# Antibody Fv replacements against a bacterial KilA-N DNA-binding domain-containing protein

Target (residues unprefixed): MNEIIKIEQIQSRIFTIRVMQVMIDNDLAELYQVEIRVLNQAVKRNITRFPENFRFQITQEEYMSVLRSQNVILETGRGKHRKYLPYVFTEQGVAMLDKEKKN

Starting Fv (heavy chain H:, light chain L:, each numbered sequentially): VH: EVQLQQSGAELVKPGASVKISCKASGYTFTSSYINWVKQSRGKSLEWIGYIVPYNGNTNYNQRFKGKATLTVDKSSSTAYIQLNSLTSEDSAVYYCARGSILFGLEFDYWGQGTSVTVSS VL: DIVMTQTTSSLSASLGDRVTISCRASQDIFDLLNWYQQKPDGTVKLLLYYADRLHSGVPSRFSGSGSGTDYSLTISNLEPEDIATYYCQQVFGYSATFGGGTKLEIK

Co-folded model of the target and the binder:
């Protein structure tokens, strides 16, 4: 089954956090067509291959900045006081996921 | 099929500025990153930075902040580097190079290079 | 700053030889290493990425190996078109850095 990948969808999900280009874990899981829990399990099994400059947890303020850049204003409660904030993957983190996927 | 065609050689005086173009063809310009690389005569390659053509975002090597400015014109599929306040240390060949589709870590296609000579 | 060292700046070999070019990183770069070929006319091509992955269209006589801080490029069955300078590049850090290059000459 062929997947249609829209360039605008990919580029619109790349954000700048801490002067780094990143993608939020949910968006990356969607791009790979896996559930977020599958992505997280793969990282946890290989955690030593994901140093902080590959993958890190963002702050509430950083997450709110992402939501504003996507024009996501209608999320009630989830974005404002999330119990666990998402992880993001840098360019290097995505490269490591891609390398591990091919192995 | 993928090509990056750079503008021609530049001979300039100290203190001047130059702008080098890199015209892309054979692929969707906004689907990858454009990197810029400097090579002084007889020396290794130095990464200057990249630009994301889709949104204009840039990432610079700290050593080139203030020296180089990266821009794009999506309508002409062209990336640019502007070099300011030129000195003899800026004499080099400048390359543009395409990054990979996702985040552009490997430079899979390179322009032919543009020689910049700064002489008094 | 991650320093990439190619200790051998120039290497002479005969046609048909197997040559190995070394590259050492100042810290672990997690296999995020590329190899490039620069011909005498200045043309630059990607050979390998992720340390050991062959780029599309690159002859199989090129191969890469290594991990951690120590990496190498091997060219088997050396051919005349392999006369070039070879650069490694790390892409682990924010400032992608290149090795100093290894110039390959034919005896």
């Amino acid at each position: 089954m062929n997947e249609i990948i829209k360039i605008e969808q990919i580029q619109s999900r790349i954000f700048t956090i801490r002067v780094m280009q990143v993608m939020i874990d949910n968006d990356l899981a969607e791009l790979y067509q896996v559930e977020i829990r599958v992505l997280n399990q793969a990282v946890k099994r290989n955690i030593t291959r994901f140093p902080e400059n590959f993958r890190f947890q963002i702050t509430q303020e950083e997450y709110m900045s992402v939501l504003r850049s996507q024009n996501v204003i209608l999320e009630t409660g989830r974005g404002k006081h999330r119990k666990y904030l998402p992880y993001v993957f840098t360019e290097q983190g995505v490269a490591m996921l891609d390398k591990e996927k091919k192995n | 099929e993928v090509q990056l065609q750079q503008s021609g050689a530049e001979l300039v005086k100290p203190g001047a500025s130059v702008k080098i173009s890199c015209k892309a063809s054979g692929y969707t310009f906004t689907s990858s990153y454009i990197n810029w690389v400097k090579q002084s005569r007889g020396k290794s390659l130095e990464w200057i930075g990249y630009i994301v053509p889709y949104n204009g975002n840039t990432n610079y090597n700290q050593r080139f902040k203030g020296k180089a400015t990266l821009t794009v014109d999506k309508s002409s599929s062209t990336a640019y580097i502007q070099l300011n306040s030129l000195t003899s240390e800026d004499s080099a060949v400048y390359y543009c190079a395409r990054g990979s589709i996702l985040f552009g870590l490997e430079f899979d296609y390179w322009g032919q290079g543009t020689s910049v000579t700064v002489s008094s | 700053d991650i320093v990439m060292t190619q200790t051998t700046s120039s290497l002479s070999a005969s046609l048909g030889d197997r040559v190995t070019i070394s590259c050492r990183a100042s810290q672990d770069i997690f296999d995020l290493l590329n190899w490039y070929q620069q011909k005498p006319d200045g043309t630059v091509k990607l050979l390998l990425y992720y340390a050991d992955r062959l780029h599309s269209g690159v002859p199989s006589r090129f191969s890469g190996s290594g991990s951690g801080t120590d990496y190498s490029l091997t060219i088997s069955n050396l051919e005349p078109e392999d006369i070039a300078t070879y650069y490694c590049q790390q892409v682990f850090g924010y400032s992608a850095t290149f090795g100093g290059g290894t110039k390959l000459e034919i005896k």

All structures and binding effects are computed estimates, untested by experiment.

## H:p.Thr30Phe, H:p.Asn59Val and H:p.Leu105His

Upon these replacements, the complex is predicted to form less readily, and the starting design remains the baseline. Originally, the H:Thr30 backbone hydrogen-bonds to Gln11, H:Asn59 has no steady contact, and H:Leu105 in CDR-H3 packs against helical Glu91 and Gln92. Polar histidine may fit there less well, but the mutant's pose is too uncertain to tell.

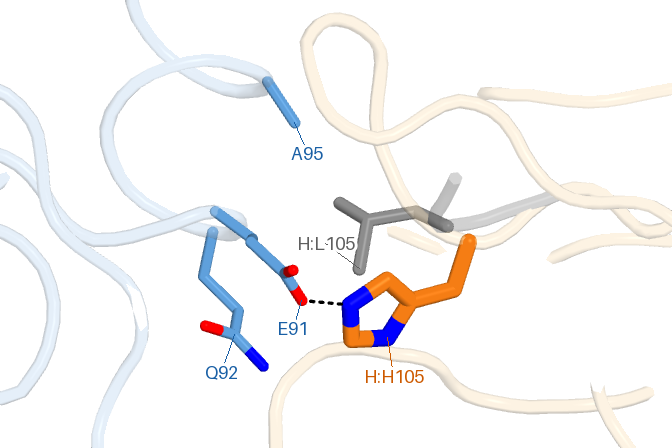
H:p.Leu105His near Glu91, Gln92 and Ala95, with the old side chain gray, the new one orange and target residues blue. Only one of the repeated predictions is pictured each time, with dashes for its possible hydrogen bonds; the discussion ignores those that don't recur across predictions.

## H:p.Leu105His and L:p.Phe30Ile

This mutant versus the baseline in predicted binding: a large advantage to the baseline. The L:Phe30 ring in CDR-L1 lies against Arg49, Pro51 and Phe54. Isoleucine may cover that patch poorly, although no reliable pose emerges and H:Leu105 changes too.

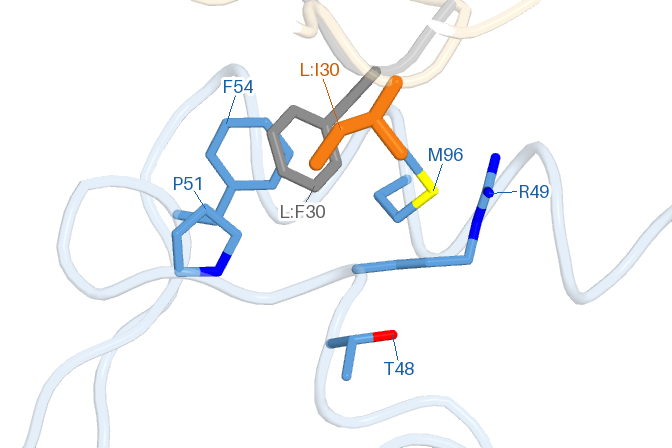
L:p.Phe30Ile near Arg49, Pro51 and Phe54.

## L:p.Phe30Trp, L:p.Arg53Ser, L:p.Phe92Gln and L:p.Tyr94Glu

The binding outlook is likely very negative. Serine removes a positive charge near Lys102, but three packing rings change with it: L:Phe30, L:Phe92 (against Pro51, Asn53 and Phe54) and L:Tyr94 (against Met20). Disturbed packing may outweigh any electrostatic relief, though the mutant cannot be placed with confidence.

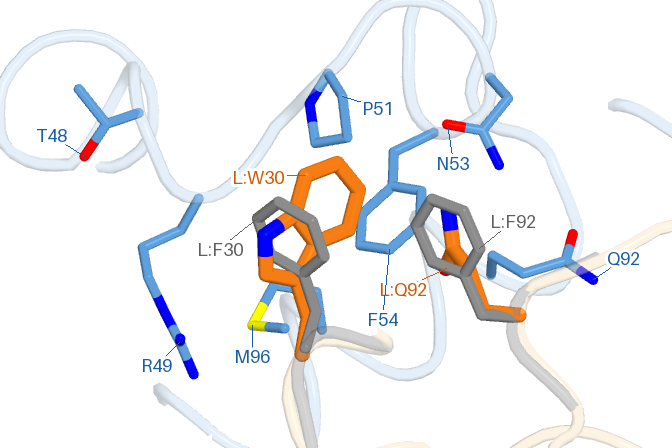
L:p.Phe30Trp and L:p.Phe92Gln near Pro51, Asn53 and Phe54, with the mutant laid onto the baseline pose.

## H:p.Tyr50Phe, H:p.Leu105Ile, L:p.Phe30Pro and L:p.Gly93Leu

What happens to predicted binding here is that it drops sharply. H:Tyr50 and L:Gly93 only graze Gln21 and Gln92, respectively, whereas the other two positions pack against the target. Proline removes an aromatic face and restricts the backbone, a plausible cost that the unresolved pose cannot confirm.

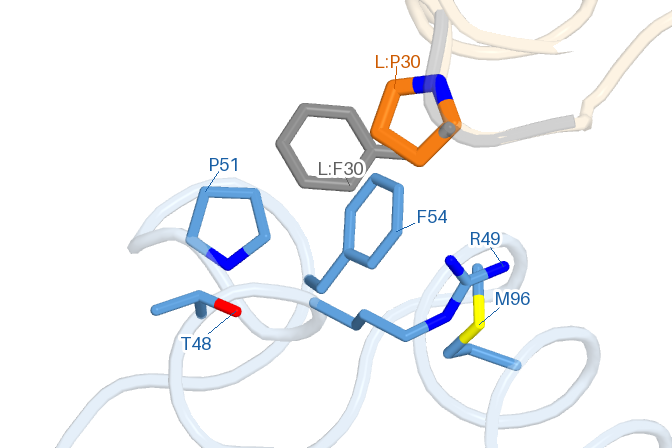
L:p.Phe30Pro near Arg49, Pro51 and Phe54.

## H:p.Asn57Tyr, H:p.Leu105Met, L:p.Phe30Tyr and L:p.Tyr49Asp

Modeled binding after these replacements deteriorates, and no dependable pose results. In the baseline, H:Asn57 brushes Thr16 and Gln21, while framework L:Tyr49 has no steady contact. Even conservative choices at H:105 and L:30 thus appear in a weaker mutant, though neither is tested alone.

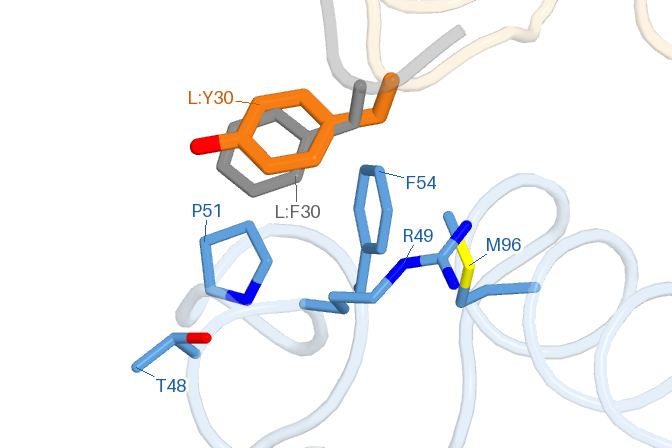
L:p.Phe30Tyr near Arg49, Pro51 and Phe54.

## L:p.Leu32Glu

Next to the baseline, this mutant is predicted to bind far worse. L:Leu32 in CDR-L1 packs against Phe54 and Gln92. The new pose is uncertain, but this lone replacement suggests that swapping a nonpolar contact for a carboxylate is costly, probably because the charge would have to shed water.

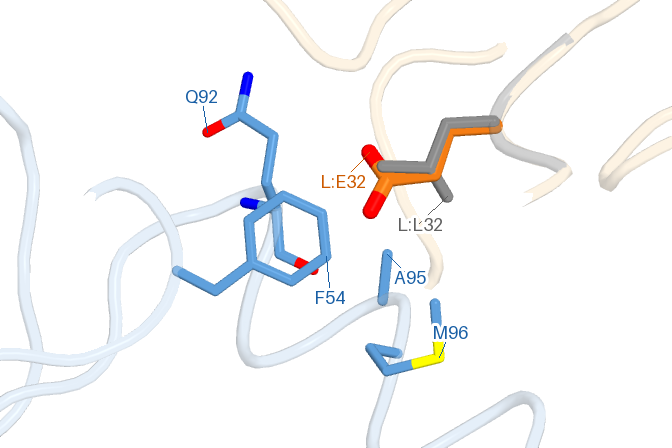
L:p.Leu32Glu near Phe54, Gln92 and Met96, with the mutant laid onto the baseline pose.

## H:p.Val52Asn and H:p.Asn57Val

Upon these CDR-H2 replacements, the complex is expected to form more readily, making this the new baseline. H:Val52 hardly reaches Gln11, whereas asparagine hydrogen-bonds to it. H:Val57 brushes Thr16 and Gln21 as its predecessor does, and L:Tyr94 loses its packing on Met20. The new amide pairing is the likeliest benefit, although it is not isolated.

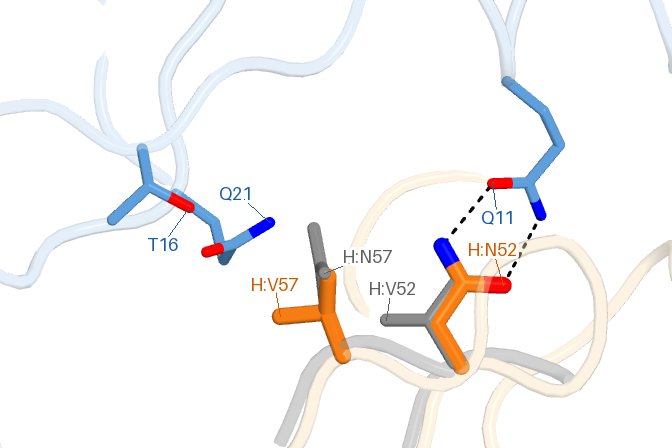
H:p.Val52Asn and H:p.Asn57Val near Gln11, Thr16 and Gln21.

## H:p.Tyr33Asn

This mutant versus the baseline in computed binding: advantage to the mutant, which is carried forward. The CDR-H1 tyrosine only skims Ile14, Gln21 and Glu91, while asparagine hydrogen-bonds to Glu91. Elsewhere, H:Tyr50 gains a hydrogen bond to Gln21, and H:Thr28 bonds to Glu3 and packs against Ile7. A compact donor seems to suit this spot and may let the heavy chain seat better.

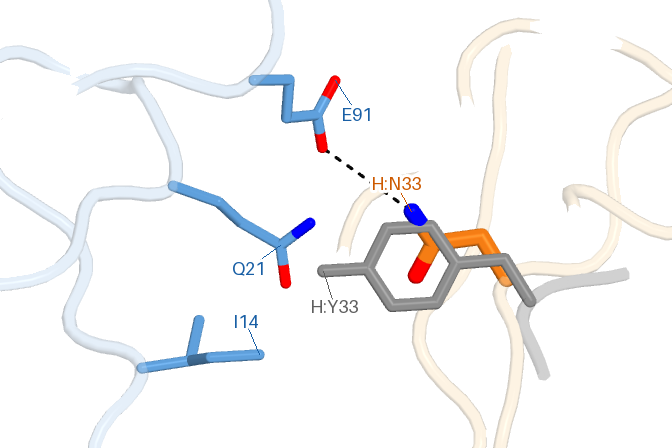
H:p.Tyr33Asn near Ile14, Gln21 and Glu91.

## H:p.Ile101Val

The binding outlook is likely neutral, so the baseline stays. Neither side chain at this CDR-H3 position holds a steady target contact, which may explain why losing a methyl group matters little. L:Arg53 also stops packing against Lys102.

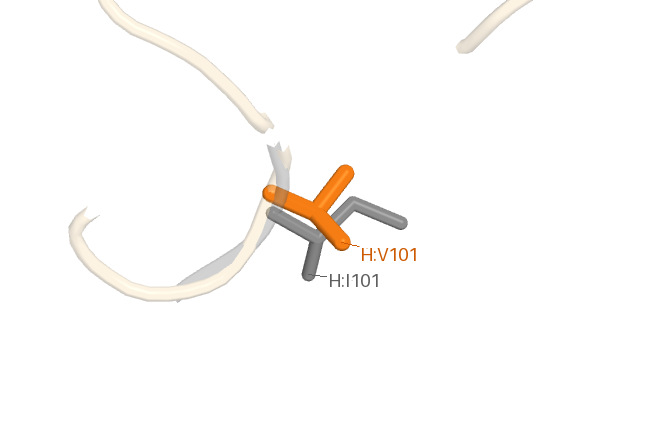
H:p.Ile101Val, with no target residue close enough to draw.

## L:p.Asp52Glu

What happens to modeled binding is that it stays put, as does the baseline. The CDR-L2 aspartate forms a salt bridge with Lys99 that the longer glutamate does not keep. Meanwhile, L:Tyr50 gains a hydrogen bond to Asp98, and L:Arg53 loses both packing and like-charge proximity with Lys102. These shifts may cancel.

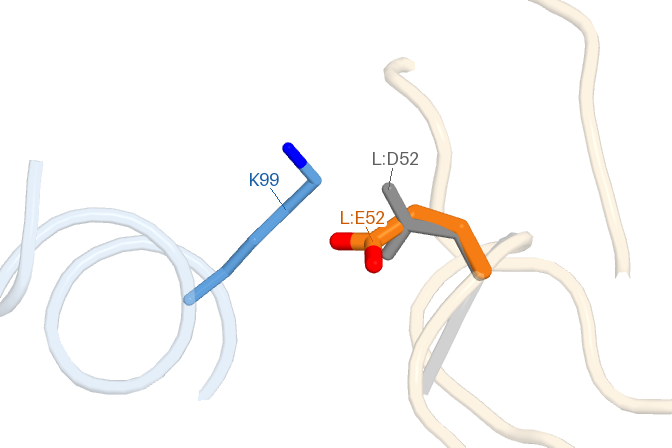
L:p.Asp52Glu near Lys99.

## H:p.Val57Ile, L:p.Phe30Val and L:p.Asp31Ser

Predicted binding after these replacements deteriorates greatly. L:Val30 packs against Phe54 and Met96 but gives up Arg49 and Pro51. L:Asp31 forms salt bridges with Arg49 and Lys99, whereas serine merely grazes Lys99. H:Ile57 remains a marginal contact, and H:Leu105 adds packing on Ala95. The combined CDR-L1 losses probably dominate.

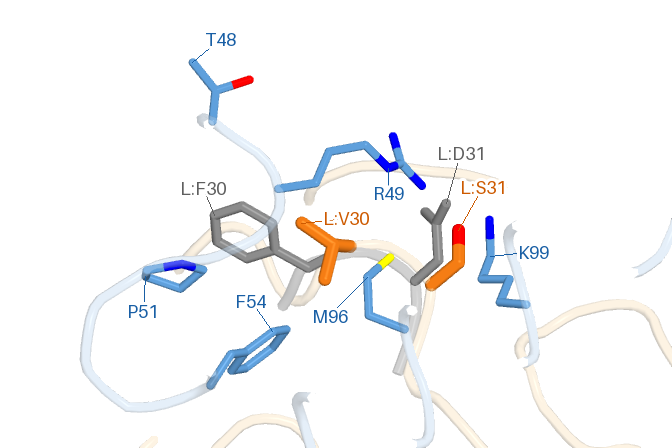
L:p.Phe30Val and L:p.Asp31Ser near Arg49, Pro51, Phe54 and Lys99.

## H:p.Thr28Met and L:p.Tyr94Glu

Next to the baseline, this mutant is expected to bind much worse, and its pose is unreliable. Methionine lacks the hydroxyl that H:Thr28 can offer Glu3. Glutamate replaces the L:Tyr94 ring, which in this baseline again rests on Met20, with a charge. Either change could be responsible.

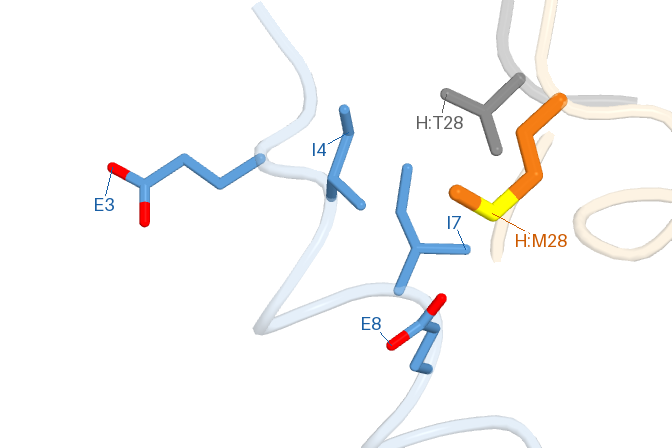
H:p.Thr28Met near Glu3 and Ile7.

## H:p.Gly99Ser, H:p.Phe103Lys and L:p.Phe92Ala

Upon these replacements, the complex is predicted to form more readily, and the mutant becomes the baseline. H:Phe103 packs against Ile14, Gln21, Val22, Thr90, Glu91 and Val94, whereas lysine just reaches Ala95 and Asp98. L:Ala92 keeps the backbone hydrogen bond to Asn53 and the Phe54 contact, but loses packing on Pro51 and Asn53. H:99 stays out of steady contact.

Elsewhere, H:Ile101 gains packing on Ile14, and L:Phe30 adds Met96 and a backbone hydrogen bond to Arg49. The loops may settle better, but the contacts do not clearly explain a gain after so much lost packing.

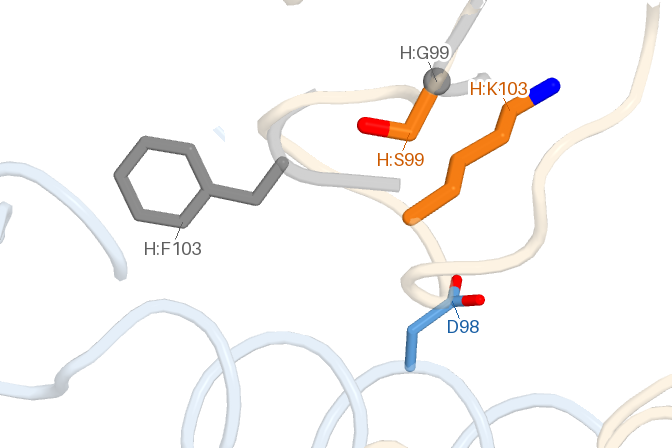
H:p.Phe103Lys and H:p.Gly99Ser, with target Asp98 drawn and the old binder laid onto the new pose.

## H:p.Ser100Glu, H:p.Ile101Val, L:p.Gly93Ser and L:p.Ala96Phe

This mutant versus the baseline in predicted binding: advantage to the mutant, and all four replacements are kept. H:Val101 retains Ile14 and adds Gln11, while H:100 has no steady contact before or after. L:Ser93 loses glycine's backbone hydrogen bond to Gln92, which both it and the newly contacting L:Phe96 only graze.

Elsewhere, H:Asn33 gains a hydrogen bond to Gln21, L:Tyr94 gains one to Glu91, and H:Val57 packs against Thr16. Packing of L:Arg53 on Lys102 and L:Tyr94 on Asn53 disappears. The richer polar network may explain the gain, but no single replacement earns the credit: H:p.Ile101Val alone appears neutral on an earlier baseline.

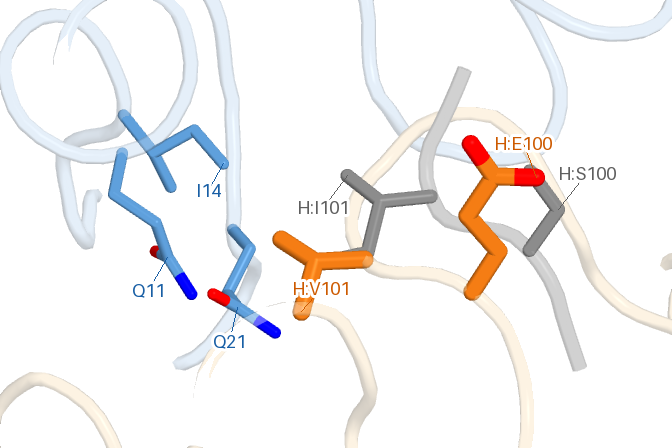
H:p.Ile101Val and H:p.Ser100Glu near Gln11, Ile14 and Gln21.

## H:p.Leu102Phe, L:p.Tyr50Asp and L:p.Tyr94Lys

The binding outlook is likely neutral, leaving the baseline unchanged. H:Phe102 extends leucine's packing on Met23 and Val94 to Ile14, Gln21, Val22, Thr90 and Glu91, and adds a backbone hydrogen bond to Glu91. L:Asp50 trades packing on Ala95 and Lys99 for a backbone hydrogen bond with Lys99. L:Lys94 keeps Met20 but loses Gln92 and the bond to Glu91.

L:Ser93 gains a backbone bond to Gln92, while H:Tyr50 releases Glu91 and H:Val101 releases Gln11. Broader packing may be offset by the thinner polar network.

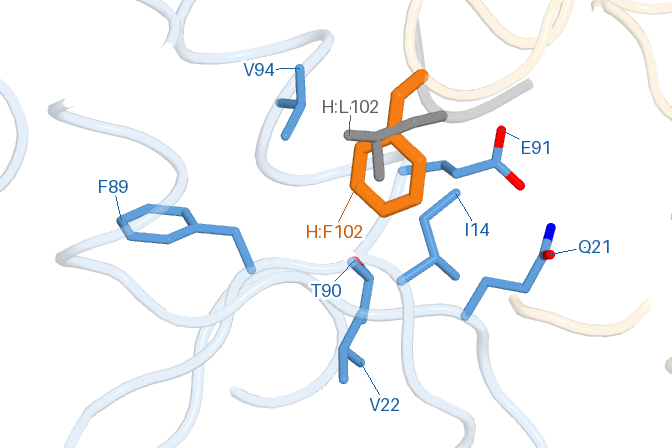
H:p.Leu102Phe near Ile14, Gln21, Val22, Glu91 and Val94.

## Best design and what the predictions favor

The best design combines H:p.Tyr33Asn, H:p.Val52Asn, H:p.Asn57Val, H:p.Gly99Ser, H:p.Ser100Glu, H:p.Ile101Val, H:p.Phe103Lys, L:p.Phe92Ala, L:p.Gly93Ser and L:p.Ala96Phe. Its interface is modeled with confidence, and it is predicted to bind far better than the start.

Final Fv: VH: EVQLQQSGAELVKPGASVKISCKASGYTFTSSNINWVKQSRGKSLEWIGYINPYNGVTNYNQRFKGKATLTVDKSSSTAYIQLNSLTSEDSAVYYCARSEVLKGLEFDYWGQGTSVTVSS VL: DIVMTQTTSSLSASLGDRVTISCRASQDIFDLLNWYQQKPDGTVKLLLYYADRLHSGVPSRFSGSGSGTDYSLTISNLEPEDIATYYCQQVASYSFTFGGGTKLEIK

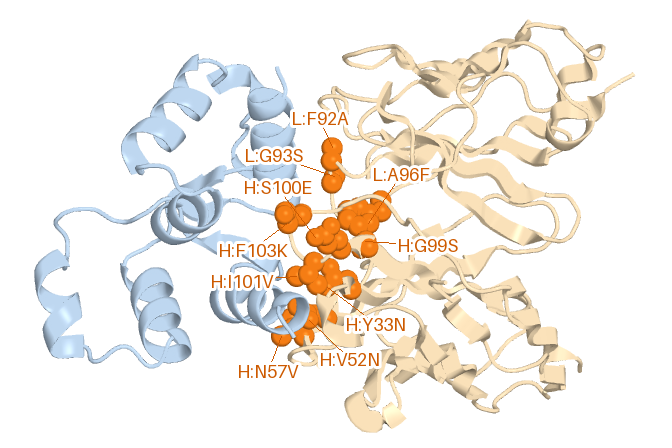
The final complex, with the target pale blue, the binder pale orange and side chains that differ from the start as orange spheres.

The predictions favor hydrogen-bonding partners for the target's Gln11, Gln21 and Glu91: compact asparagines at H:33 and H:52, supported by tyrosines at H:50 and L:94. Aliphatic residues at H:101, H:102 and H:105 supply packing against Ile14, Met23, Val94 and Gln92, while H:Thr28 and H:Ser31 cover Ile7.

On the light chain, they favor L:Phe30 and L:Leu32 over the largely nonpolar patch of Pro51, Phe54 and Met96, with acidic L:Asp31 bridging Arg49 and Lys99. Large rings at H:103 and L:92 appear dispensable in the combination tried.

The clearest thing to avoid is a carboxylate at L:32. Replacing L:Phe30, L:Asp31 or H:Leu105, or putting glutamate at L:94, also accompanies weaker predicted binding, though always alongside other replacements.